# Substitutions in a minibinder against a bacterial ACT domain-containing protein

The starting design is a 77-residue minibinder that sets two helices, a strand and a loop against a bacterial ACT domain-containing protein.

Target sequence: MATTIRKSAYFSMKTPNRAGQGARLLTGLAAHGVNLLAFTGFPNAGGAQVDFVPYDVTKFTRAARKLGLKISKKKSVFLAQGDDRPGAIAAIFGKLSRAGINVVAMDAVTAGRGRYGAMFWVKPRDVARASRVLRARS

Starting binder: MKTYELSVSFPADGPEEVFQAFYKAAAEEARRQGIRVSTPDEIRAAFRSGDAEFKSLEYDPKTNRLTADFRLIDRNA

Predicted structure:
Amino acid sequence: MATTIRKSAYFSMKTPNRAGQGARLLTGLAAHGVNLLAFTGFPNAGGAQVDFVPYDVTKFTRAARKLGLKISKKKSVFLAQGDDRPGAIAAIFGKLSRAGINVVAMDAVTAGRGRYGAMFWVKPRDVARASRVLRARS
Amino acid sequence: MKTYELSVSFPADGPEEVFQAFYKAAAEEARRQGIRVSTPDEIRAAFRSGDAEFKSLEYDPKTNRLTADFRLIDRNA
Repeated sequence: MATTIRKSAYFSMKTPNRAGQGARLLTGLAAHGVNLLAFTGFPNAGGAQVDFVPYDVTKFTRAARKLGLKISKKKSVFLAQGDDRPGAIAAIFGKLSRAGINVVAMDAVTAGRGRYGAMFWVKPRDVARASRVLRARS
Repeated sequence: MKTYELSVSFPADGPEEVFQAFYKAAAEEARRQGIRVSTPDEIRAAFRSGDAEFKSLEYDPKTNRLTADFRLIDRNA
């Protein structure tokens, strides 16, 4: 099965670095019918930063407004999925490197049943070119 | 605040394994240089927060290895 790459929207938000904050955020979004492609968090500047990758940008931003969430402006992230084989990520990065595009950050997980999912970021100025080089879907 | 330059090489195995290998190798190199930010989780967090930045990430298909050159900032050094 071929590798597919999607360009998706994501939004960041600073949160307190306290137990239960992520669950509270996700519960509130679910109550407004919002589903996410991904949700990540990491410590940052004395608190935490969370990133939301919504399935539906409009539904997410509407819910965020109603919940009083102080989200960032819309940004872009790339989501890859494909067969979980040695060199799968290297092939993607090879295309970007040949185009002179640096990866800012990246992560991947096995999805089971021989599949993987990955998320990666490039600089904002490189997003359109990376999308073309990788034949990313919107 | 101090800025460091690091270079690591690691196998380009499966998608999850390749990132674990990078963060582990980066952490080992950070510890070798005496850098306080030196666990795999701290390295991962640094990239997400902007306290680390790749300068290059080169793949060698003959050896199936990646070489990463990156800058790391320790804001508490």

Phe19, on the binder's first helix, rests on a largely hydrophobic target patch around Ile89, Phe93 and Met106. The preceding loop hydrogen-bonds to target Gly87, while Arg44 and Arg48 on the second helix form salt bridges with target Asp107 and Asp51.

All structures and binding outcomes here are computed, not measured. Each variant is built on and compared with the baseline, the best design so far.

## 1. F19R

Can you tell me whether F19R damages the interface? Yes, predicted binding suffers. Binder Phe19 lies against target Ile89, Phe93, Met106, Asp107 and Ala108. With arginine, no reliable complex emerges, plausibly because burying a charge here is costly. Phe19 stays.

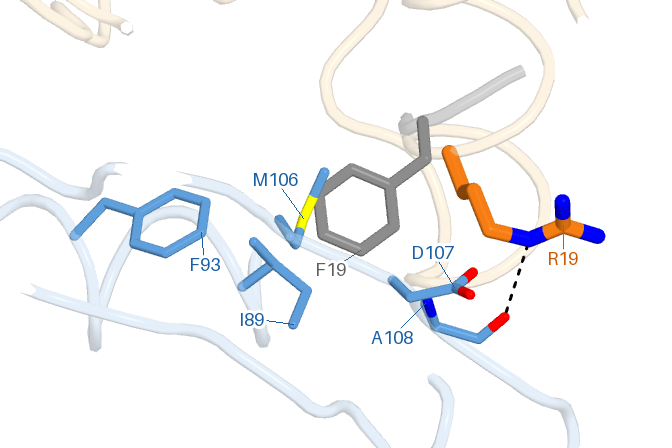
F19R, with the old side chain gray, the new one orange, and target Ile89, Phe93 and Met106 blue. Only one of the repeated predictions is pictured each time, with dashes for its possible hydrogen bonds; the discussion ignores those that don't recur across predictions.

## 2. F19L

Does F19L leave binding intact? Yes, it improves predicted binding and becomes the baseline. Leucine, smaller but still hydrophobic, keeps target Met106, Asp107 and Ala108 while giving up Ile89 and Phe93. Binder Arg48 gains contact with target Ala105, and binder Tyr23 loses its hydrogen bond to target Asp107. These exchanges do not readily explain the gain.

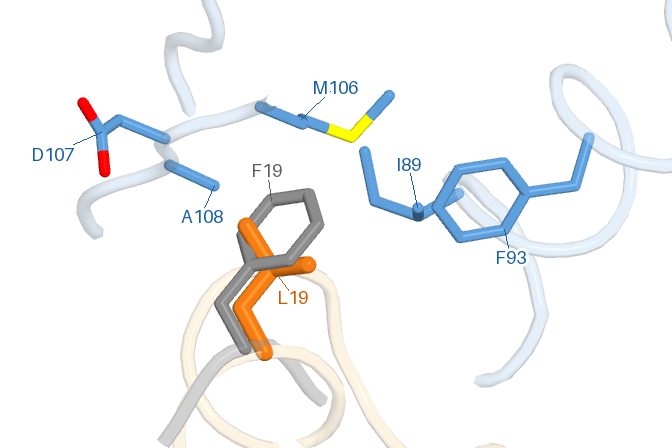
F19L beside target Ile89, Phe93, Met106, Asp107 and Ala108.

## 3. P15D and E16R

Where would you sort P15D with E16R: stronger binder, weaker binder or no change? Stronger, by prediction, and both carry forward.

Just before the first helix, binder Asp15 hydrogen-bonds to the backbone of target Ala88 and Ile89, which proline's side chain cannot do. Binder Arg16 trades glutamate's contacts with target Val109 and Thr110 for a salt bridge with Asp84 and packing against Tyr116. The backbone of both new residues also bonds to target Asp84 and Tyr116. This polar network probably helps, though neither substitution can be credited alone.

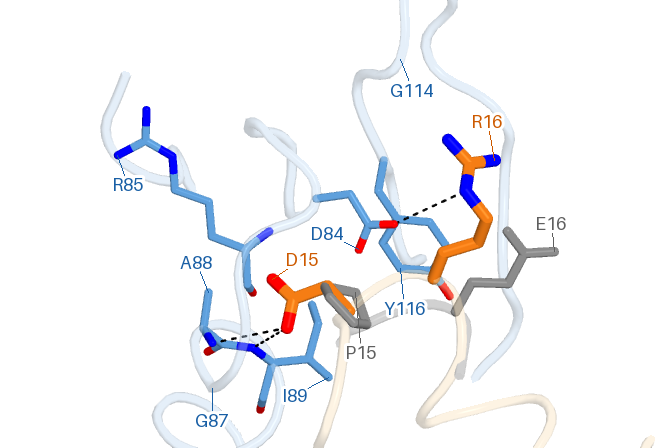
P15D and E16R beside target Asp84, Ala88, Ile89 and Tyr116.

## 4. L19F

Would you anticipate that L19F binds less well than the baseline? Yes, weaker binding is expected. The restored ring on the first helix keeps leucine's partners and adds target Ile89 and Ala118, while binder Phe54 gains a backbone hydrogen bond with target Val104. The added contacts leave the decline unexplained, and the binder keeps Leu19.

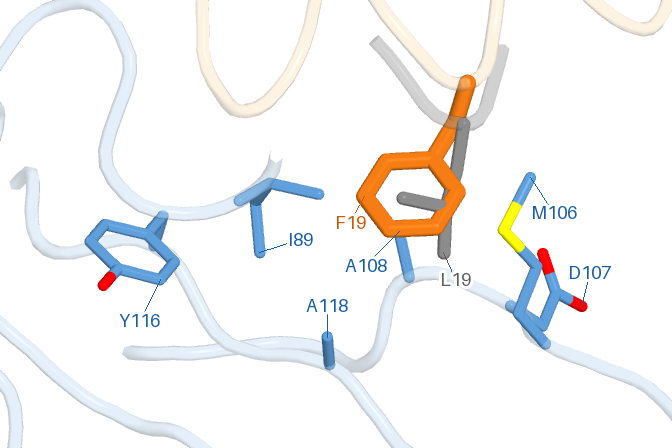
L19F beside target Ile89, Met106, Ala108 and Ala118.

## 5. D13G

Can you tell whether D13G harms the interface? Yes, predicted binding suffers greatly. Binder Asp13, in the loop, only grazes target Pro86, whereas glycine makes a backbone hydrogen bond with target Gly87. That bond cannot explain a loss; perhaps glycine makes the loop too flexible. Asp13 stays.

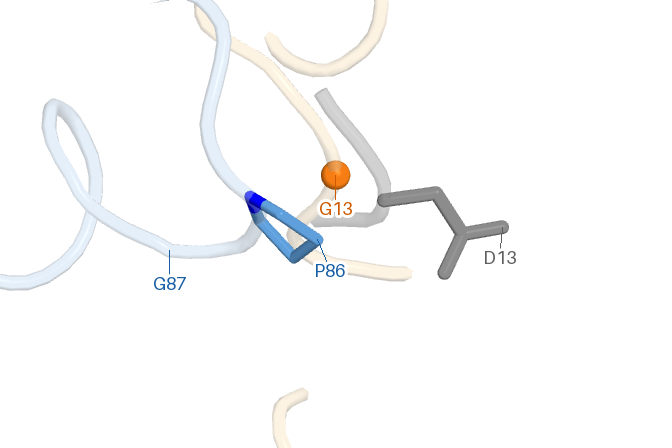
D13G beside target Pro86 and Gly87.

## 6. F22R and L57I

Does binding survive F22R with L57I? No, it is predicted to be severely impaired, and neither is kept. Binder Phe22, on the first helix, meets target Met106, and binder Leu57, on the second strand, meets target Phe93. The variant cannot be placed reliably. A charge beside methionine or altered branching beside phenylalanine could be responsible.

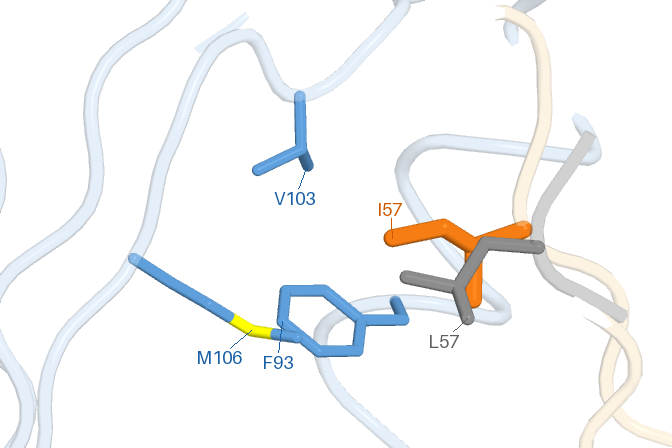
L57I beside target Phe93, Val103 and Met106.

## 7. D13G and L19F

Which bin takes D13G with L19F: stronger, weaker or unchanged? Weaker, in the prediction, so the baseline stands. Binder Gly13 only brushes target Pro86 and Gly87, while binder Phe19 again reaches target Ile89 and Ala118. Each substitution is unfavorable alone on this baseline, and combining them yields no advantage over it.

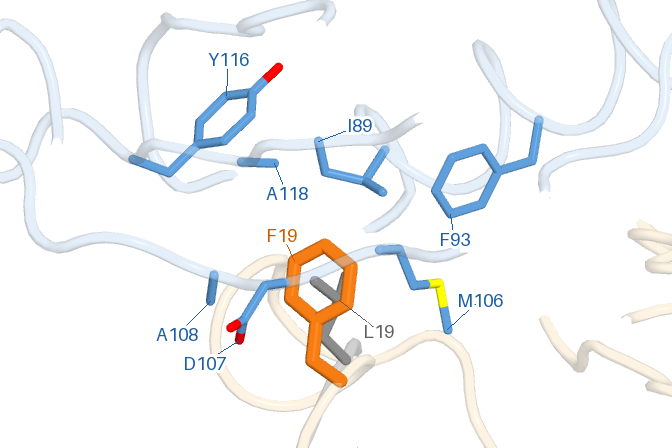
L19F among target Ile89, Phe93, Met106 and Ala118.

## 8. F54W

Should we anticipate poorer binding from F54W? Yes, much weaker binding is expected. Binder Phe54, on the second strand, rests against target Val103, and with tryptophan no dependable arrangement is found. The larger double ring may not fit, so Phe54 stays.

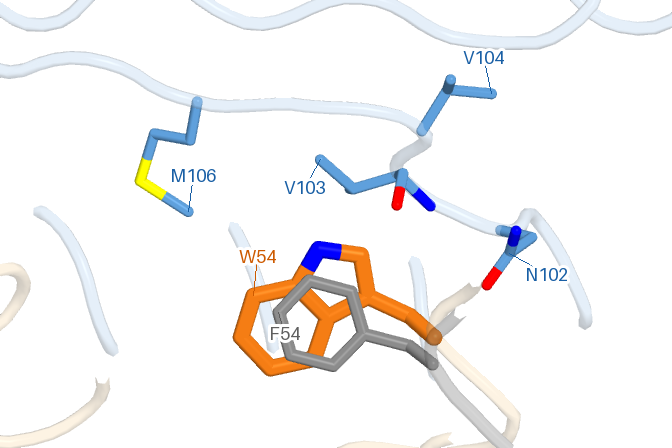
F54W beside target Asn102, Val103, Val104 and Met106.

## 9. Y23F and T39S

Would you say Y23F with T39S damages the interface? Yes, modelled binding suffers, and the pair is dropped. Without its hydroxyl, binder residue 23 on the first helix loses a hydrogen bond to the backbone of target Met106 and leans on Asp107 instead. Binder loop residue 39 has no lasting target contact in either form. The lost bond is a tempting culprit, but this variant cannot separate the substitutions.

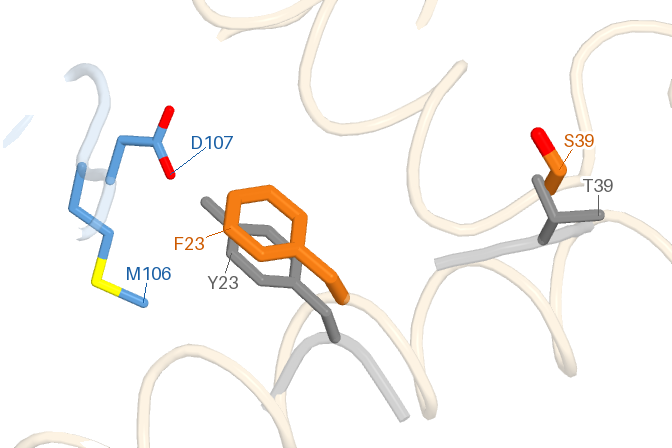
Y23F and T39S, with target Met106 and Asp107.

## 10. L19M

Does L19M preserve binding? No, it impairs predicted binding. Methionine keeps leucine's partners and reaches target Ala118. However, binder Arg16 loses its salt bridge with target Asp84, and binder Asp15 now lies close to that same negative charge. The poorer charge pairing may outweigh the extra packing. The binder keeps Leu19.

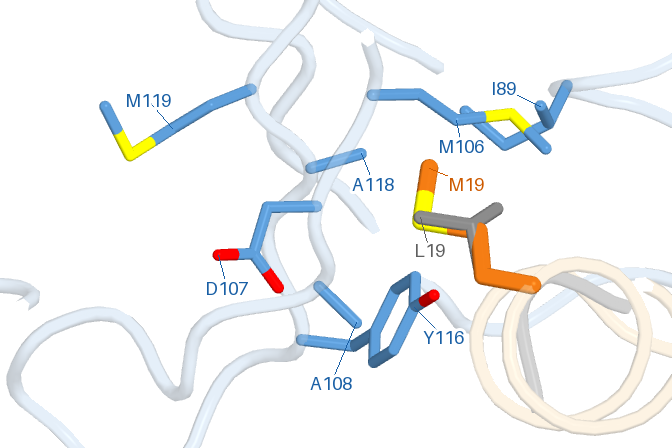
L19M beside target Met106, Asp107, Ala108 and Ala118.

## 11. R16L

Is R16L a stronger binder, a weaker one or no different? Far weaker, by prediction. At the start of the first helix, binder Arg16 pairs with target Asp84 and lies against Tyr116. Leucine offers no positive charge, which may be why no trustworthy complex appears. Arg16 stays.

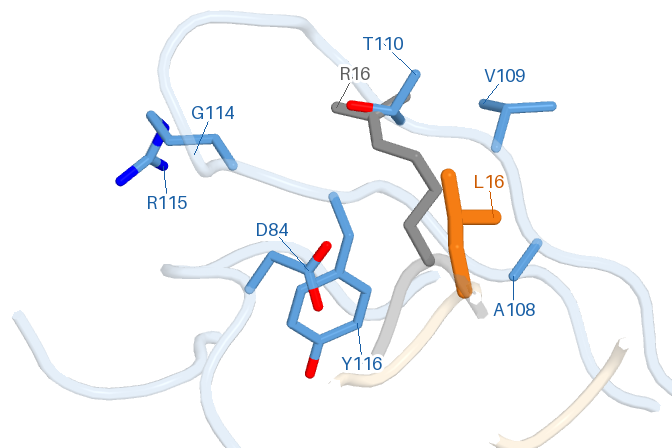
R16L beside target Asp84, Val109 and Tyr116.

## 12. F10A and L19F

Would you expect F10A with L19F to bind less well than the baseline? No, far better binding is predicted, and both carry forward.

Binder Phe19 keeps leucine's partners and adds target Ile89, Phe93 and Ala118. Binder Ala12 gains a backbone hydrogen bond with target Gly87, and binder Leu57 reaches target Met106, although binder Asp15 loses its bonds to target Ala88 and Ile89.

Binder residue 10, on the first strand, makes no sustained target contact before or after. Yet L19F alone is unfavorable on this same baseline, so F10A makes the difference. Removing its bulk may let the binder settle with Phe19 better seated.

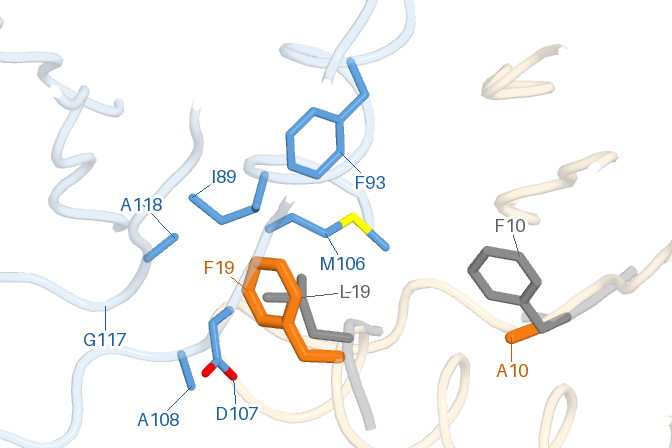
L19F and F10A, with target Ile89, Phe93, Met106 and Ala118.

## 13. A12G and Y23F

Can you tell me whether A12G with Y23F hurts the interface? Yes, predicted binding suffers, and the baseline stands. Binder loop residue 12 loses its backbone hydrogen bond with target Gly87, and binder residue 23 loses its bond to target Met106. Binder Arg44 and Leu57 also lose packing against target Asp107 and Met106, respectively, suggesting a broader loosening.

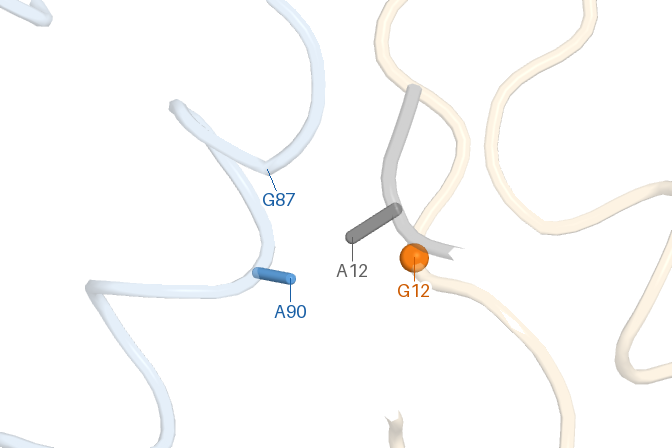
A12G beside target Gly87 and Ala90.

## 14. Y23F

Does Y23F alone leave binding intact? Yes, it improves predicted binding and joins the baseline. Binder Phe23 gives up the hydrogen bond to the backbone of target Met106 and only skims Met106 and Asp107, so the contacts do not explain the gain. The bond appears dispensable on this baseline, which points to A12G as the liability in the previous variant.

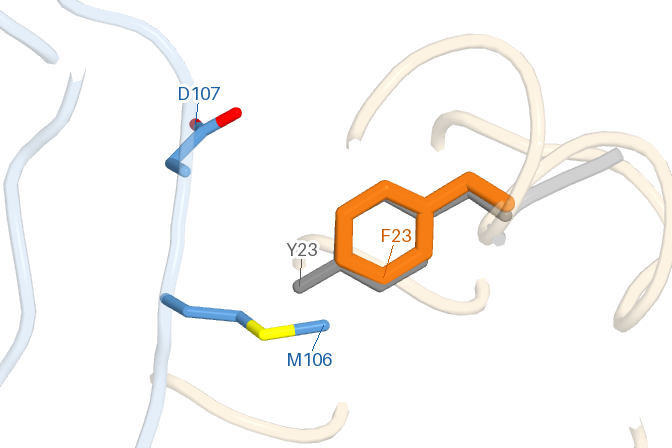
Y23F beside target Met106 and Asp107.

## 15. A12T and F19W

How would you sort A12T with F19W: stronger, weaker or unchanged? Much weaker, as modelled, and neither is kept. Binder Ala12 bonds to target Gly87 and binder Phe19 fills the hydrophobic patch, but the variant has no convincing placement. Threonine could crowd the loop, or tryptophan could overfill the patch.

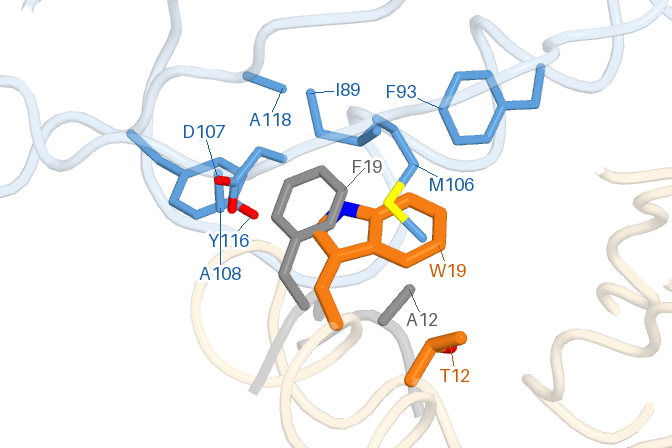
F19W and A12T, with target Ile89, Phe93 and Met106.

## 16. F19N and N64H

Would one anticipate weaker binding from F19N with N64H? Yes, far weaker binding is expected, and both are dropped. Asparagine puts a small polar group where binder Phe19 covers hydrophobic surface. On the third strand, histidine replaces binder Asn64, which touches target Pro86 and bonds to the backbone of Gly87. Either could explain why no reliable complex results.

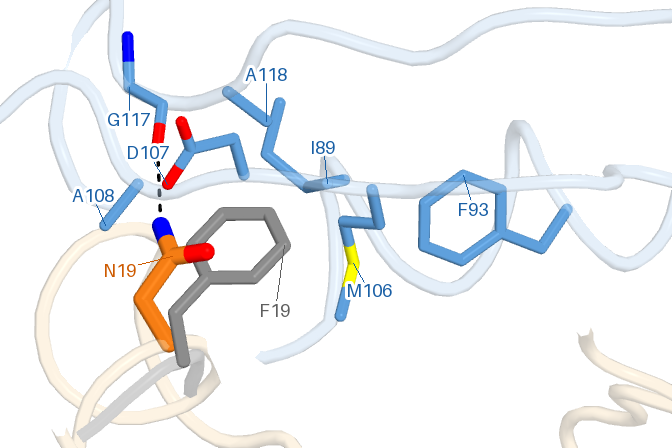
F19N beside target Ile89, Phe93, Met106 and Ala118.

## 17. A12E and L57A

Can you say whether A12E with L57A damages the interface? Yes, predicted binding suffers badly, so the baseline holds. Binder Glu12 touches target Ala90 but lacks the backbone bond with Gly87. Binder Ala57 keeps target Phe93 but no longer reaches Val103 or Met106. The whole binder shifts, perhaps because its hold weakens at the loop, the strand or both.

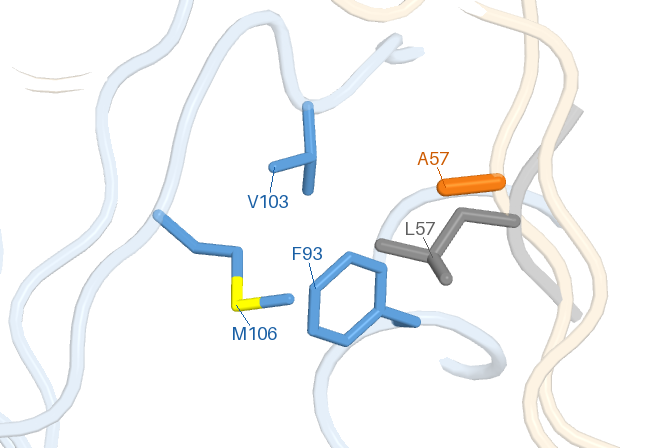
L57A beside target Phe93, Val103 and Met106.

## 18. R16L and E58G

Does R16L with E58G leave binding intact? No, it sharply impairs predicted binding, and neither is kept. Binder Arg16 has only glancing contacts in this baseline, and leucine packs more fully, against target Asp84, Val109, Tyr116 and their neighbors. However, binder Gly58 loses glutamate's hydrogen bond to target Ser97, and binder Ala12 loses its bond with target Gly87. The lost bonds, the missing positive charge or a more flexible second strand could each contribute.

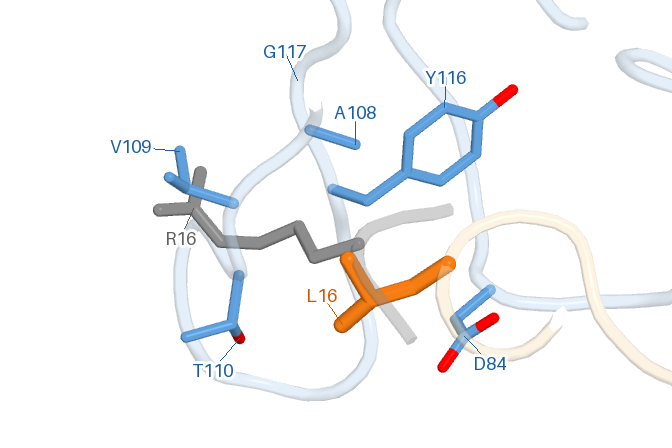
R16L beside target Asp84, Ala108, Val109, Thr110 and Tyr116.

## What this target wants

The best design overall is variant 14, predicted to bind far better than the start. It carries F10A, P15D, E16R and Y23F, with binder Phe19 restored.

Final binder: MKTYELSVSAPADGDREVFQAFFKAAAEEARRQGIRVSTPDEIRAAFRSGDAEFKSLEYDPKTNRLTADFRLIDRNA

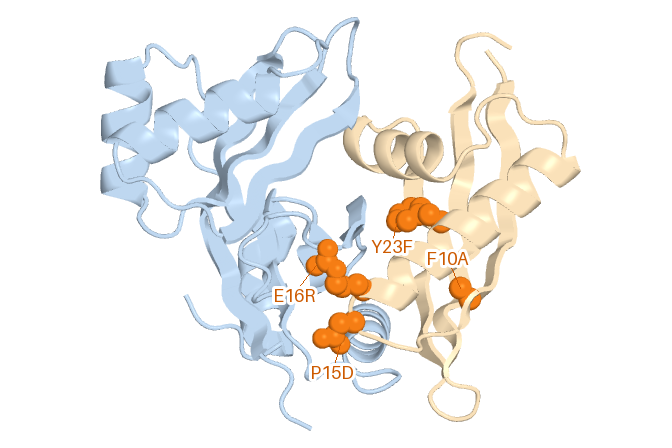
The final complex, with the target pale blue, the binder pale orange, and side chains that differ from the start as orange spheres.

The predictions favor a hydrophobic center, with binder Phe19, Phe22, Phe54, Leu57 and Leu66 covering target Ile89, Phe93, Val103 and Met106. Context matters at binder position 19: leucine is preferred alongside Phe10, but phenylalanine with Ala10 does best. In that setting, binder position 23 favors phenylalanine over tyrosine.

Around this center, they favor polar anchors. Binder Ala12 and Asn64 bond to target Gly87, and the binder's Asp15 and Arg16 are favored as a pair near target Asp84. Binder Arg44 and Arg48 retain salt bridges with target Asp107 and Asp51, though no variant tests them.

The predictions disfavor arginine or methionine at binder position 19, leucine at 16, tryptophan at 54, and glycine at 12 or 13. Paired substitutions also caution, less conclusively, against tryptophan or asparagine at 19, arginine at 22 and alanine at 57.